The target is the CRISPR-associated endoribonuclease Cas2 from Planctomycetota. The site is a face of its beta sheet with the adjoining loops, where hydrophobic side chains lie among polar and charged ones. The binder is a 68-residue minibinder that meets it with three strands and a helix.

Target sequence: MSLRRQYLVSYDISDDKRRRKVFDFLRGQGDHAQFSVFFCQWNDRELVDARSELRSFIHQKEDQVLIVDLGRKPRALEACLEVLGKAYVASNRVFIV

Starting binder sequence: MEEEYIYSVKGLTFRTIKVGDTYYLELSVEKNGERKTWRAESTDLREMWRKAFLQVKAAAEFLLEEEQ

Structure prediction before any mutation:
């Protein structure tokens, strides 16, 4: 029954070790937009699992993770994506550093 | 040097620019014909992670105000 939905995920994590764990997890789950911001496509089961993993990585009092339900998954990111300037590569999420 | 990167999904547009040592971050959201824009800048990459998070928080609150 559960269809995939688009989620905007961002985090504020103070500890470098915990932040790396969250970053690495989300990088395997979805597309890295910029800095602490990811887009993930999850069905209900995958979302439950992702919440569980994220809770295990963070400090309940110091850290915060936002998961925003953006609705039904678009057919492809490229259909929803406008790129100006440097070309976007979906598997290569470049922070401009 | 100016490098610009724009990422848009579901009416949210993220724009990142680095000029010299300064990172600029812009998040724009369009909802019901109304557009809101948040801007942040810093020379510190760690600060940009926090500022990006704060922009997402603000945008989520705006999007959810009248969302179904």
């Amino acid at each position: 029954m559960s269809l995939r939905r688009q989620y905007l995920v961002s985090y504020d994590i103070s500890d470098d070790k915990r932040r790396r764990k969250v970053f690495d997890f989300l990088r395997g789950q979805g597309d890295h937009a910029q800095f602490s911001v990811f887009f993930c496509q999850w069905n209900d089961r995958e979302l439950v699992d992702a919440r569980s993993e994220l809770r295990s990585f963070i400090h309940q009092k110091e850290d915060q993770v936002l998961i925003v339900d953006l609705g039904r998954k678009p057919r492809a990111l490229e259909a929803c994506l406008e790129v100006l300037g440097k070309a976007y590569v979906a598997s290569n999420r470049v922070f401009i550093v | 040097m100016e490098e610009e990167y724009i990422y848009s999904v579901k009416g949210l547009t993220f724009r990142t620019i680095k000029v010299g040592d300064t990172y600029y971050l812009e998040l724009s959201v369009e909802k019901n014909g109304e557009r809101k824009t948040w801007r942040a800048e810093s020379t510190d990459l760690r600060e940009m992670w926090r500022k990006a998070f704060l922009q997402v928080k603000a945008a989520a609150e705006f999007l959810l105000e009248e969302e179904q």

All structures and binding outcomes here are computational estimates, and none has been measured. Edited residues are always the binder's, and the residues they touch are the target's.

## Candidate 1

I6Y, L12E, R50T and A52L alter the starting design, where Ile6 touches the target's Leu84, Leu12 touches Leu70, Arg50 pairs with Asp12 and Ala52 meets Phe35. Predicted binding is far weaker, and the edits are dropped. No reliable pose emerges, so the cause is unclear, though a charge in place of Leu12 could be costly.

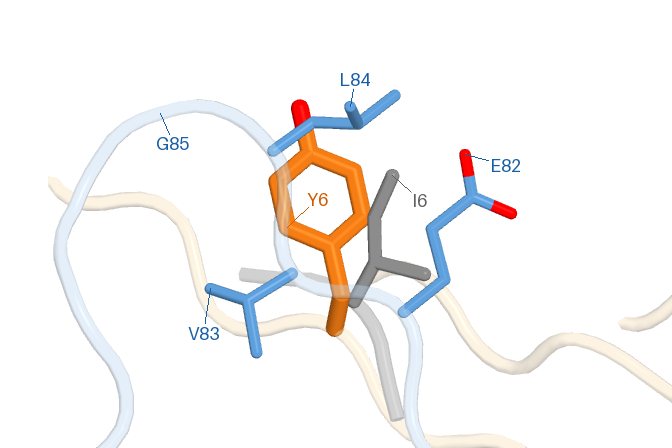
I6Y, overlaid on the earlier pose, near target Val83 and Leu84, with old side chains gray, new ones orange and target residues blue. These views use one predicted model apiece and draw its polar contacts as dashes; the discussion ignores those that don't recur across predictions.

## Candidate 2

Y5Q, K10R and T16Q replace Tyr5, against the target's Tyr88; Lys10, at Leu70 and the Arg72 backbone; and Thr16, at Gln34 and Phe35. In the model, they appear to compromise binding severely. The placement is too uncertain to show which edit is responsible.

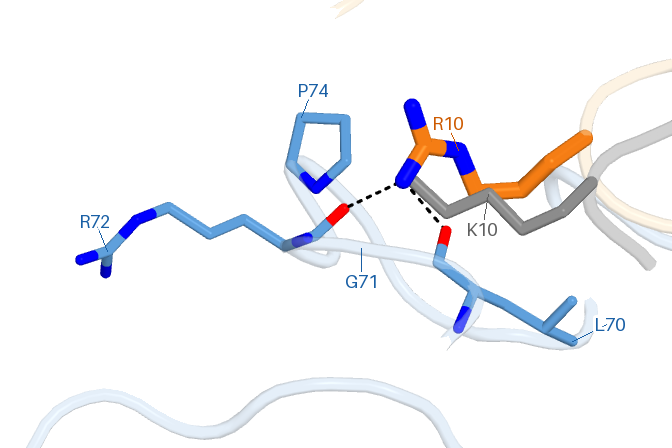
K10R near target Leu70, Arg72 and Pro74.

## Candidate 3

Y5F, Y7W, R15E and R46N come together. Tyr5 touches the target's Tyr88, Tyr7 lies on Ala33, Phe39 and Leu81, Arg15 grazes Gln34, and Arg46 pairs with Asp16. The computed verdict is a badly impaired binder. Again there is no dependable pose to explain it, and the start remains the working design.

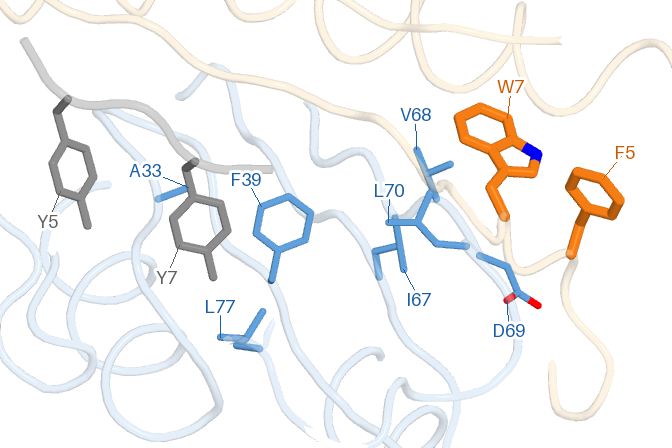
Y7W and Y5F, overlaid on the earlier pose, near target Ala33, Phe39 and Leu70.

## Candidate 4

F14L and W49H shrink two aromatics: Phe14 on strand 2, against the target's Leu8, Gln34, Val37 and Phe39, and Trp49 on the helix, against Arg19, Phe35 and Ser36. The pair is a predicted improvement and is carried forward.

The binder shifts, and Leu14 keeps only Val37. His49 retains Phe35 and adds a hydrogen bond to the Ser36 backbone. A smaller, polar ring may suit this loop, although neither edit is tested alone.

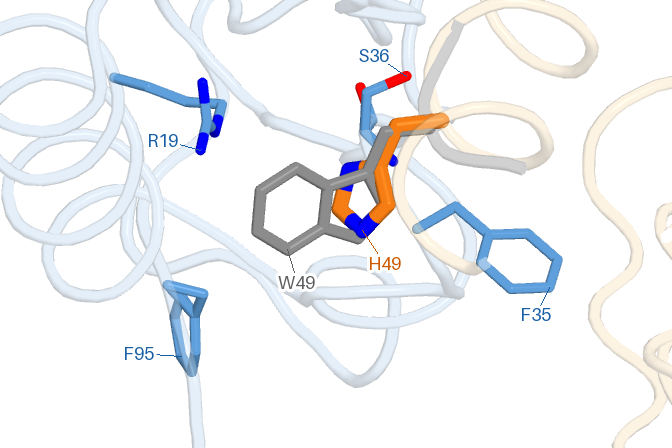
W49H near target Arg19, Phe35 and Ser36.

## Candidate 5

V9I, L25M, R46V and R50A change Val9, on the target's Gln6, Phe39 and Leu70; Leu25, on Phe35; Arg46, beside Arg19; and Arg50, barely reaching Asp12. This form is expected to grip about as tightly as the working design, which stays.

Ile9 and Met25 keep similar packing. Val46 removes a like-charge approach, but binder His49 loses its added hydrogen bond as the pose moves, so the effects may cancel.

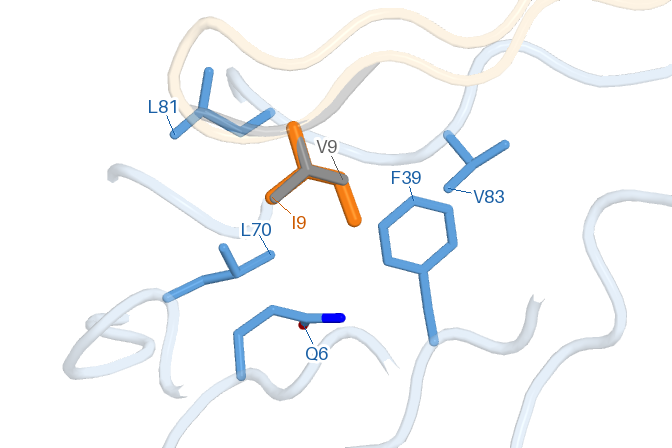
V9I near target Gln6, Phe39 and Leu70.

## Candidate 6

L14F, M48I and F53H act on Leu14, touching the target's Val37; Met48, touching Phe35; and Phe53, lying across Ser10, Tyr11, Asp12, Gln64 and Leu66. Modelled binding is stronger, and this becomes the working design.

In a shifted pose, the restored Phe14 covers Leu8, Ala33, Gln34 and Val37, while Ile48 stays on Phe35. His53 hydrogen-bonds to Ser10, Gln64 and the Tyr11 backbone, polar groups that a phenyl ring cannot satisfy. Fuller packing and better polar pairing could both contribute.

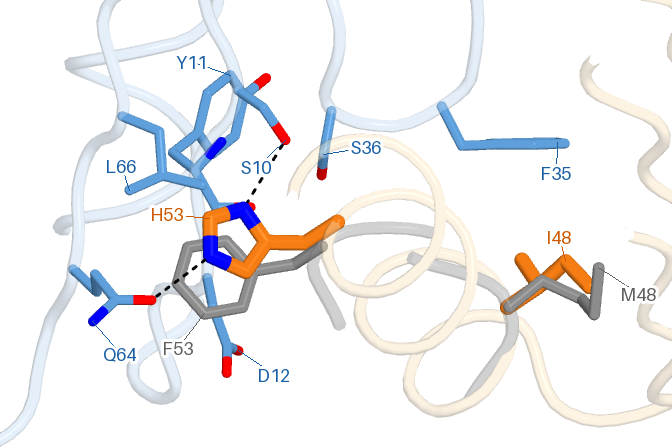
F53H and M48I near target Ser10, Tyr11, Gln64 and Phe35.

## Candidate 7

L12M and A58E alter Leu12, which rests on the target's Leu70, and Ala58, which has no steady partner. The edits appear neutral in the prediction and are not kept. Met12 also reaches Leu8 and Glu58 brushes Ser91, additions that are probably too marginal to matter.

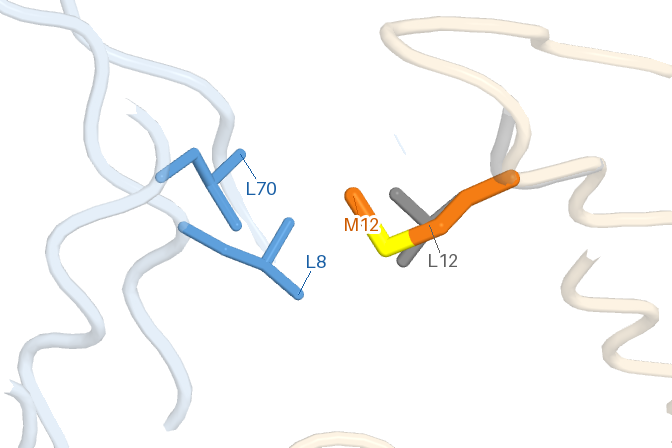
L12M near target Leu8 and Leu70.

## Candidate 8

Y5R, Y7V, K10G and F14Y rework the strands. Tyr5 hydrogen-bonds to the target's His32 backbone, Tyr7 to Asp31, Lys10 touches Gln6 and Leu70, and Phe14 covers the patch around Val37. The prediction is a heavily impaired binder.

The pose moves. Arg5 still bonds to the backbone, but Val7 loses Asp31, Gly10 has no steady contact and Tyr14 keeps only Ala33. Thinner packing across the sheet is a plausible cause.

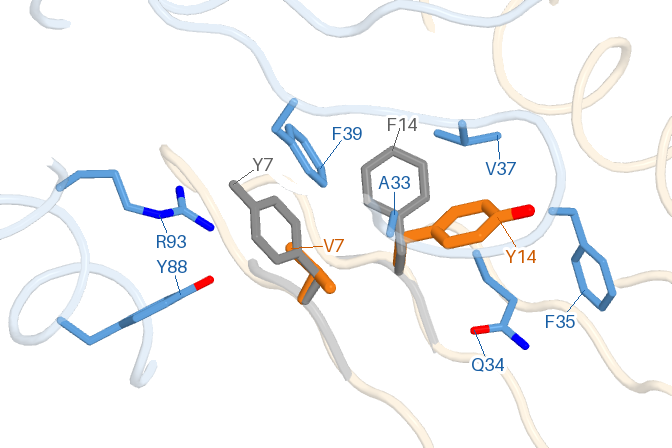
F14Y and Y7V near target Ala33, Val37 and Phe39.

## Candidate 9

V9R, L25I, A52S and K57I replace Val9, on the target's Phe39; Leu25, on Gln34 and Phe35; Ala52, on Phe35; and Lys57, on Leu66. The set is a computed improvement, and the working design takes all four.

Arg9 forms a salt bridge with Asp31 while still lying on Phe39, and Ser52 hydrogen-bonds to the Phe35 backbone. Ile25 keeps the old contacts, and Ile57 makes only glancing ones. Adding polar partners without giving up those aromatic contacts may explain the gain.

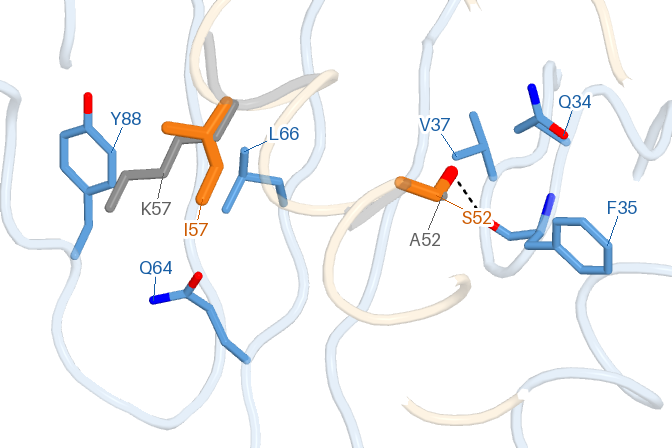
A52S and K57I near target Phe35, Leu66 and Tyr88.

## Candidate 10

L12V and E61K change Leu12, grazing the target's Leu8 and Leu70, and Glu61, hydrogen-bonded to Tyr88 and Ser91. The predicted grip is about as tight, and the working design stands. Val12 sits on Leu70, while Lys61 finds no steady partner. Glu61's bonds may be worth little, as exposed ones often are, unless Val12 compensates.

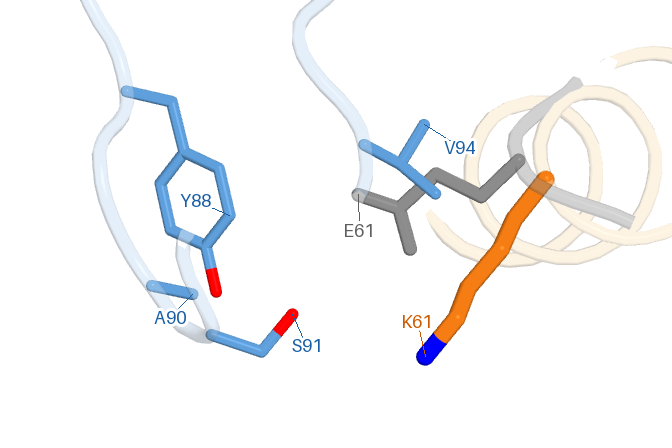
E61K near target Tyr88 and Ser91.

## Candidate 11

R9Q and R15Y remove two arginines: Arg9, paired with the target's Asp31, and Arg15, bonded through its backbone to Gln34. Computed binding is weaker than the working design's.

Tyr15 keeps the backbone bond, but Gln9 trades the salt bridge for a hydrogen bond to Gln6. The pose shifts, and binder Ser52 leaves Phe35 for Ser36. The lost charge pair is a reasonable suspect.

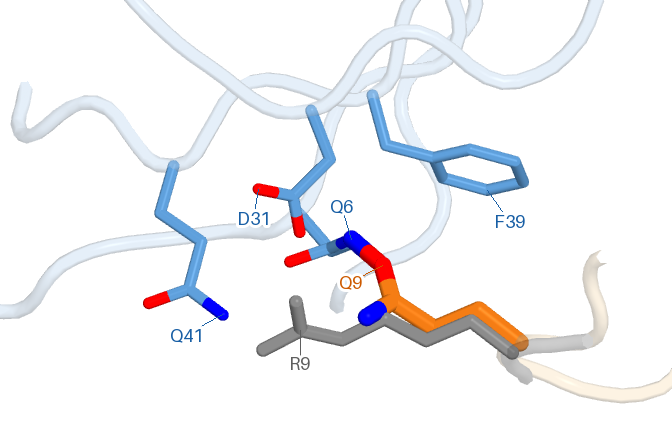
R9Q near target Gln6, Asp31 and Phe39.

## Candidate 12

Y7F, F14T, R15Q and E66K alter Tyr7, bonded to the target's Asp31; Phe14, on the Val37 patch; Arg15, at Gln34; and Glu66, barely at Pro74. They appear to compromise modelled binding.

Phe7 loses its hydrogen bond, Gln15 keeps the backbone one, and Lys66 has no steady contact. Thr14 bonds to the Ala33 backbone but gives up Leu8 and Val37, probably a poor exchange on a hydrophobic patch.

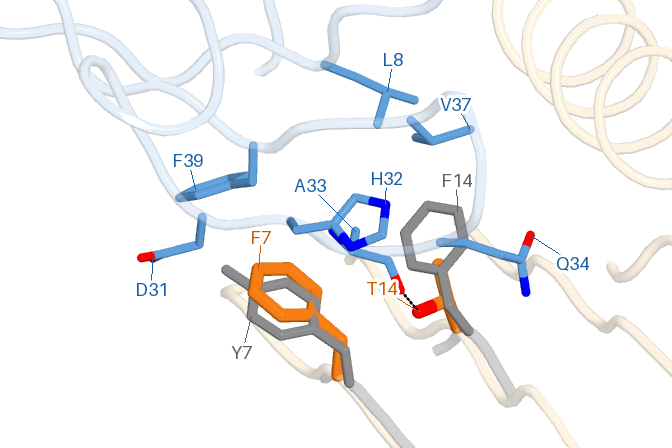
Y7F and F14T near target Leu8, Asp31, Ala33 and Val37.

## Candidate 13

Y7F, E26Q and L64F change Tyr7, bonded to the target's Asp31; Glu26, skimming Gln34; and Leu64, against Pro74, Leu77 and Cys80. The computed verdict is an equivalent binder, so the working design stays.

Phe7 packs as before, Gln26 remains peripheral, and Phe64 adds Val68. Tyr7's hydroxyl looks dispensable, though the extra packing could mask its loss.

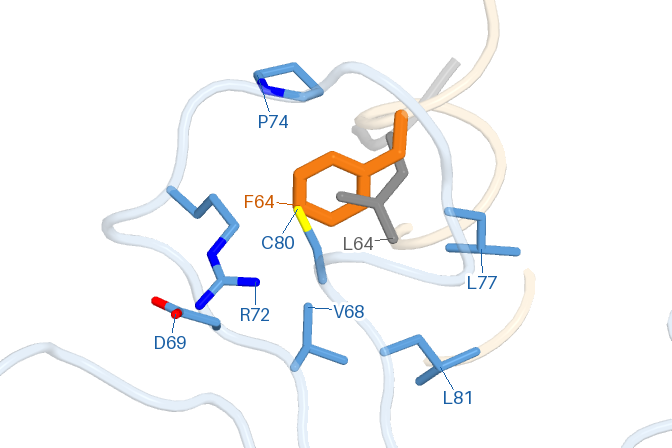
L64F near target Val68, Pro74, Leu77 and Cys80.

## Candidate 14

I25H, S52M, A60M and L64W enlarge Ile25 and Ser52, both at the target's Phe35; Ala60, on Val68; and Leu64, by Leu77. This is predicted to be a major setback.

His25 barely reaches Phe35, and Met52 spreads along that loop without the backbone hydrogen bond. Met60 gains no partner, and Trp64 swaps Pro74 for Val68. Added bulk may unseat the binder, whose Tyr5 and Tyr7 also lose their original hydrogen bonds.

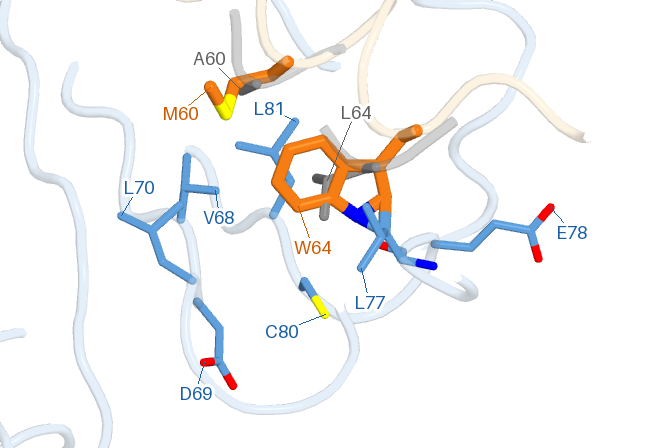
L64W and A60M near target Val68, Leu77 and Cys80.

## Candidate 15

R46I, H53L and L63F replace Arg46, now paired with the target's Asp12; His53, bonded to Ser10, Tyr11 and Gln64; and Leu63, just touching Leu70 and Pro74. This form is expected to grip far less tightly.

Phe63 settles on Leu70, but Ile46 has no steady contact and Leu53 packs without hydrogen bonds. Since Val46 was tolerated in an earlier design, suspicion leans toward leaving His53's partners unsatisfied.

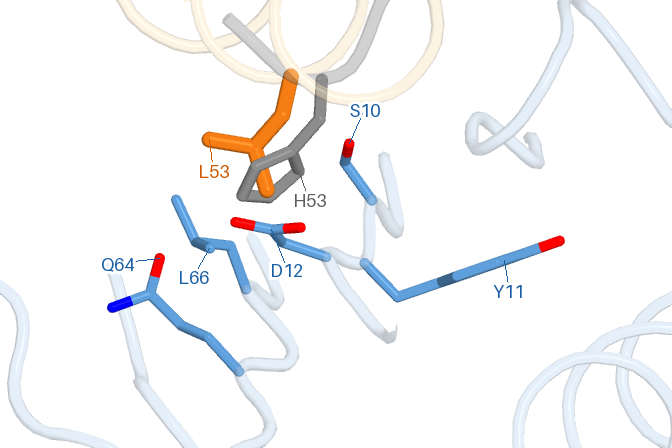
H53L near target Ser10, Tyr11, Asp12 and Gln64.

## Candidate 16

Y7F, F14Y and R15E revisit Tyr7 at the target's Asp31, Phe14 on the Val37 patch and Arg15 at Gln34. Predicted binding is weaker than the working design's.

Apart from Tyr7's hydrogen bond, these positions keep their contacts, which therefore explain little. With Y7F tolerated in candidate 13, a hydroxyl on the hydrophobic patch or the charge reversal is the likelier cost.

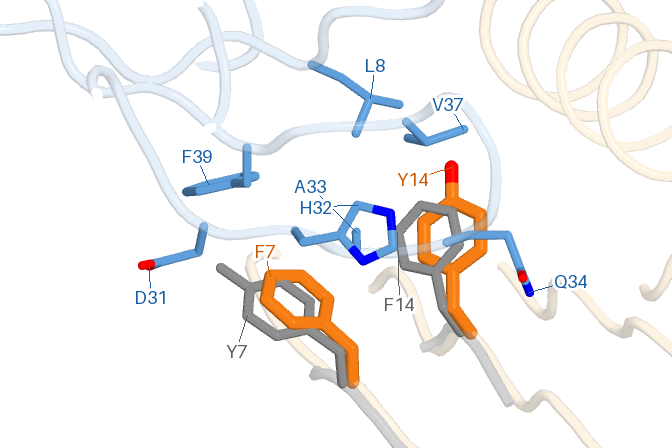
F14Y and Y7F near target Leu8, Asp31 and Val37.

## Candidate 17

R15D, I48T and L64H alter Arg15, at the target's Gln34; Ile48, on Phe35; and Leu64, on Pro74, Leu77 and Cys80. In the model, they appear to compromise binding sharply.

The binder shifts, leaving Asp15 and Thr48 without steady contacts. His64 bonds to the Asp69 backbone but keeps only Cys80 of the old partners. Polar side chains probably serve these two hydrophobic spots poorly.

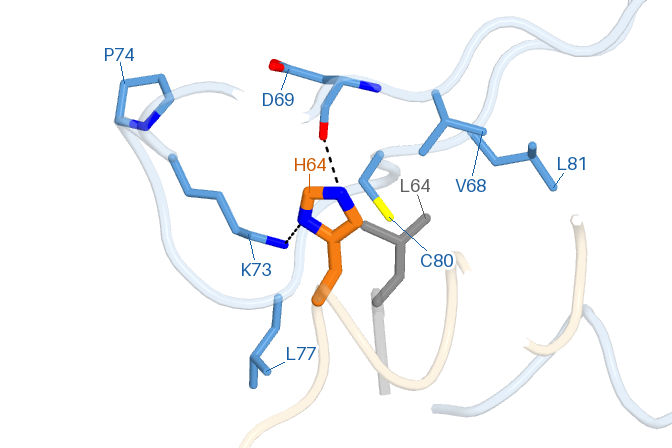
L64H near target Asp69, Pro74, Leu77 and Cys80.

## Candidate 18

Y5F, Y7F, R9G and H49R change Tyr5, bonded to the target's His32 backbone; Tyr7 and Arg9, both engaging Asp31; and His49, at Phe35 and Ser36. The predicted result is an impaired binder.

Phe5 and Phe7 pack without hydrogen bonds, Gly9 cannot form the salt bridge, and Arg49 brings its charge close to the target's Arg19. Lost polar pairing and added repulsion may both count.

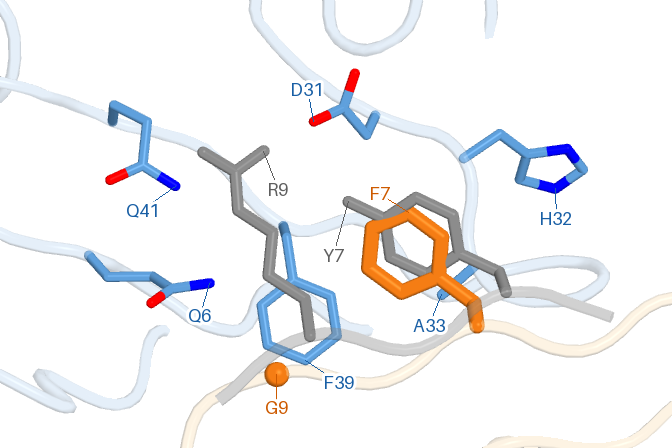
Y7F and R9G near target Asp31, Ala33 and Phe39.

## What the predictions favor

The best design overall is candidate 9, predicted to bind far better than the start through a confidently modelled interface. It carries V9R, L25I, M48I, W49H, A52S, F53H and K57I.

Final binder sequence: MEEEYIYSRKGLTFRTIKVGDTYYIELSVEKNGERKTWRAESTDLREIHRKSHLQVIAAAEFLLEEEQ

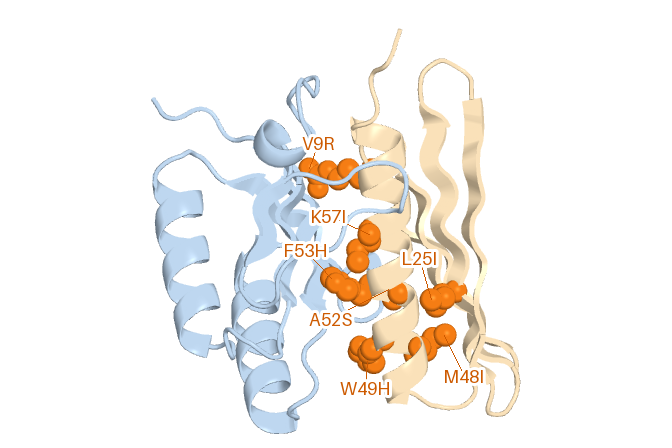
The final complex, with the target pale blue, the binder pale orange and side chains that differ from the start as orange spheres.

Because edits come in groups, preferences at single positions are inferences. The predictions favor surrounding the target's Phe35 with the binder's Tyr23, Ile25, Leu45 and Ile48, and covering its Leu8 and Val37 with Phe14 and Val56. Binder position 64 suits leucine or phenylalanine against the target's Pro74, Leu77 and Cys80.

Around this packing, they favor matched polar groups on the binder: Arg9 for the target's Asp31, His49 for Ser36, a small Ser52 for the Phe35 backbone, and His53 for Ser10, Tyr11 and Gln64. Binder Tyr7 can apparently be phenylalanine, and positions 12, 26, 58 and 61 allow some variation.

They argue against polar side chains at binder positions 14, 25, 48 and 64, bulk at 52, tryptophan at 64, and arginine at 49 beside the target's Arg19. Binder Arg15 is also worth keeping, since every candidate that replaces it is predicted to bind less well, though its backbone contact does not explain why.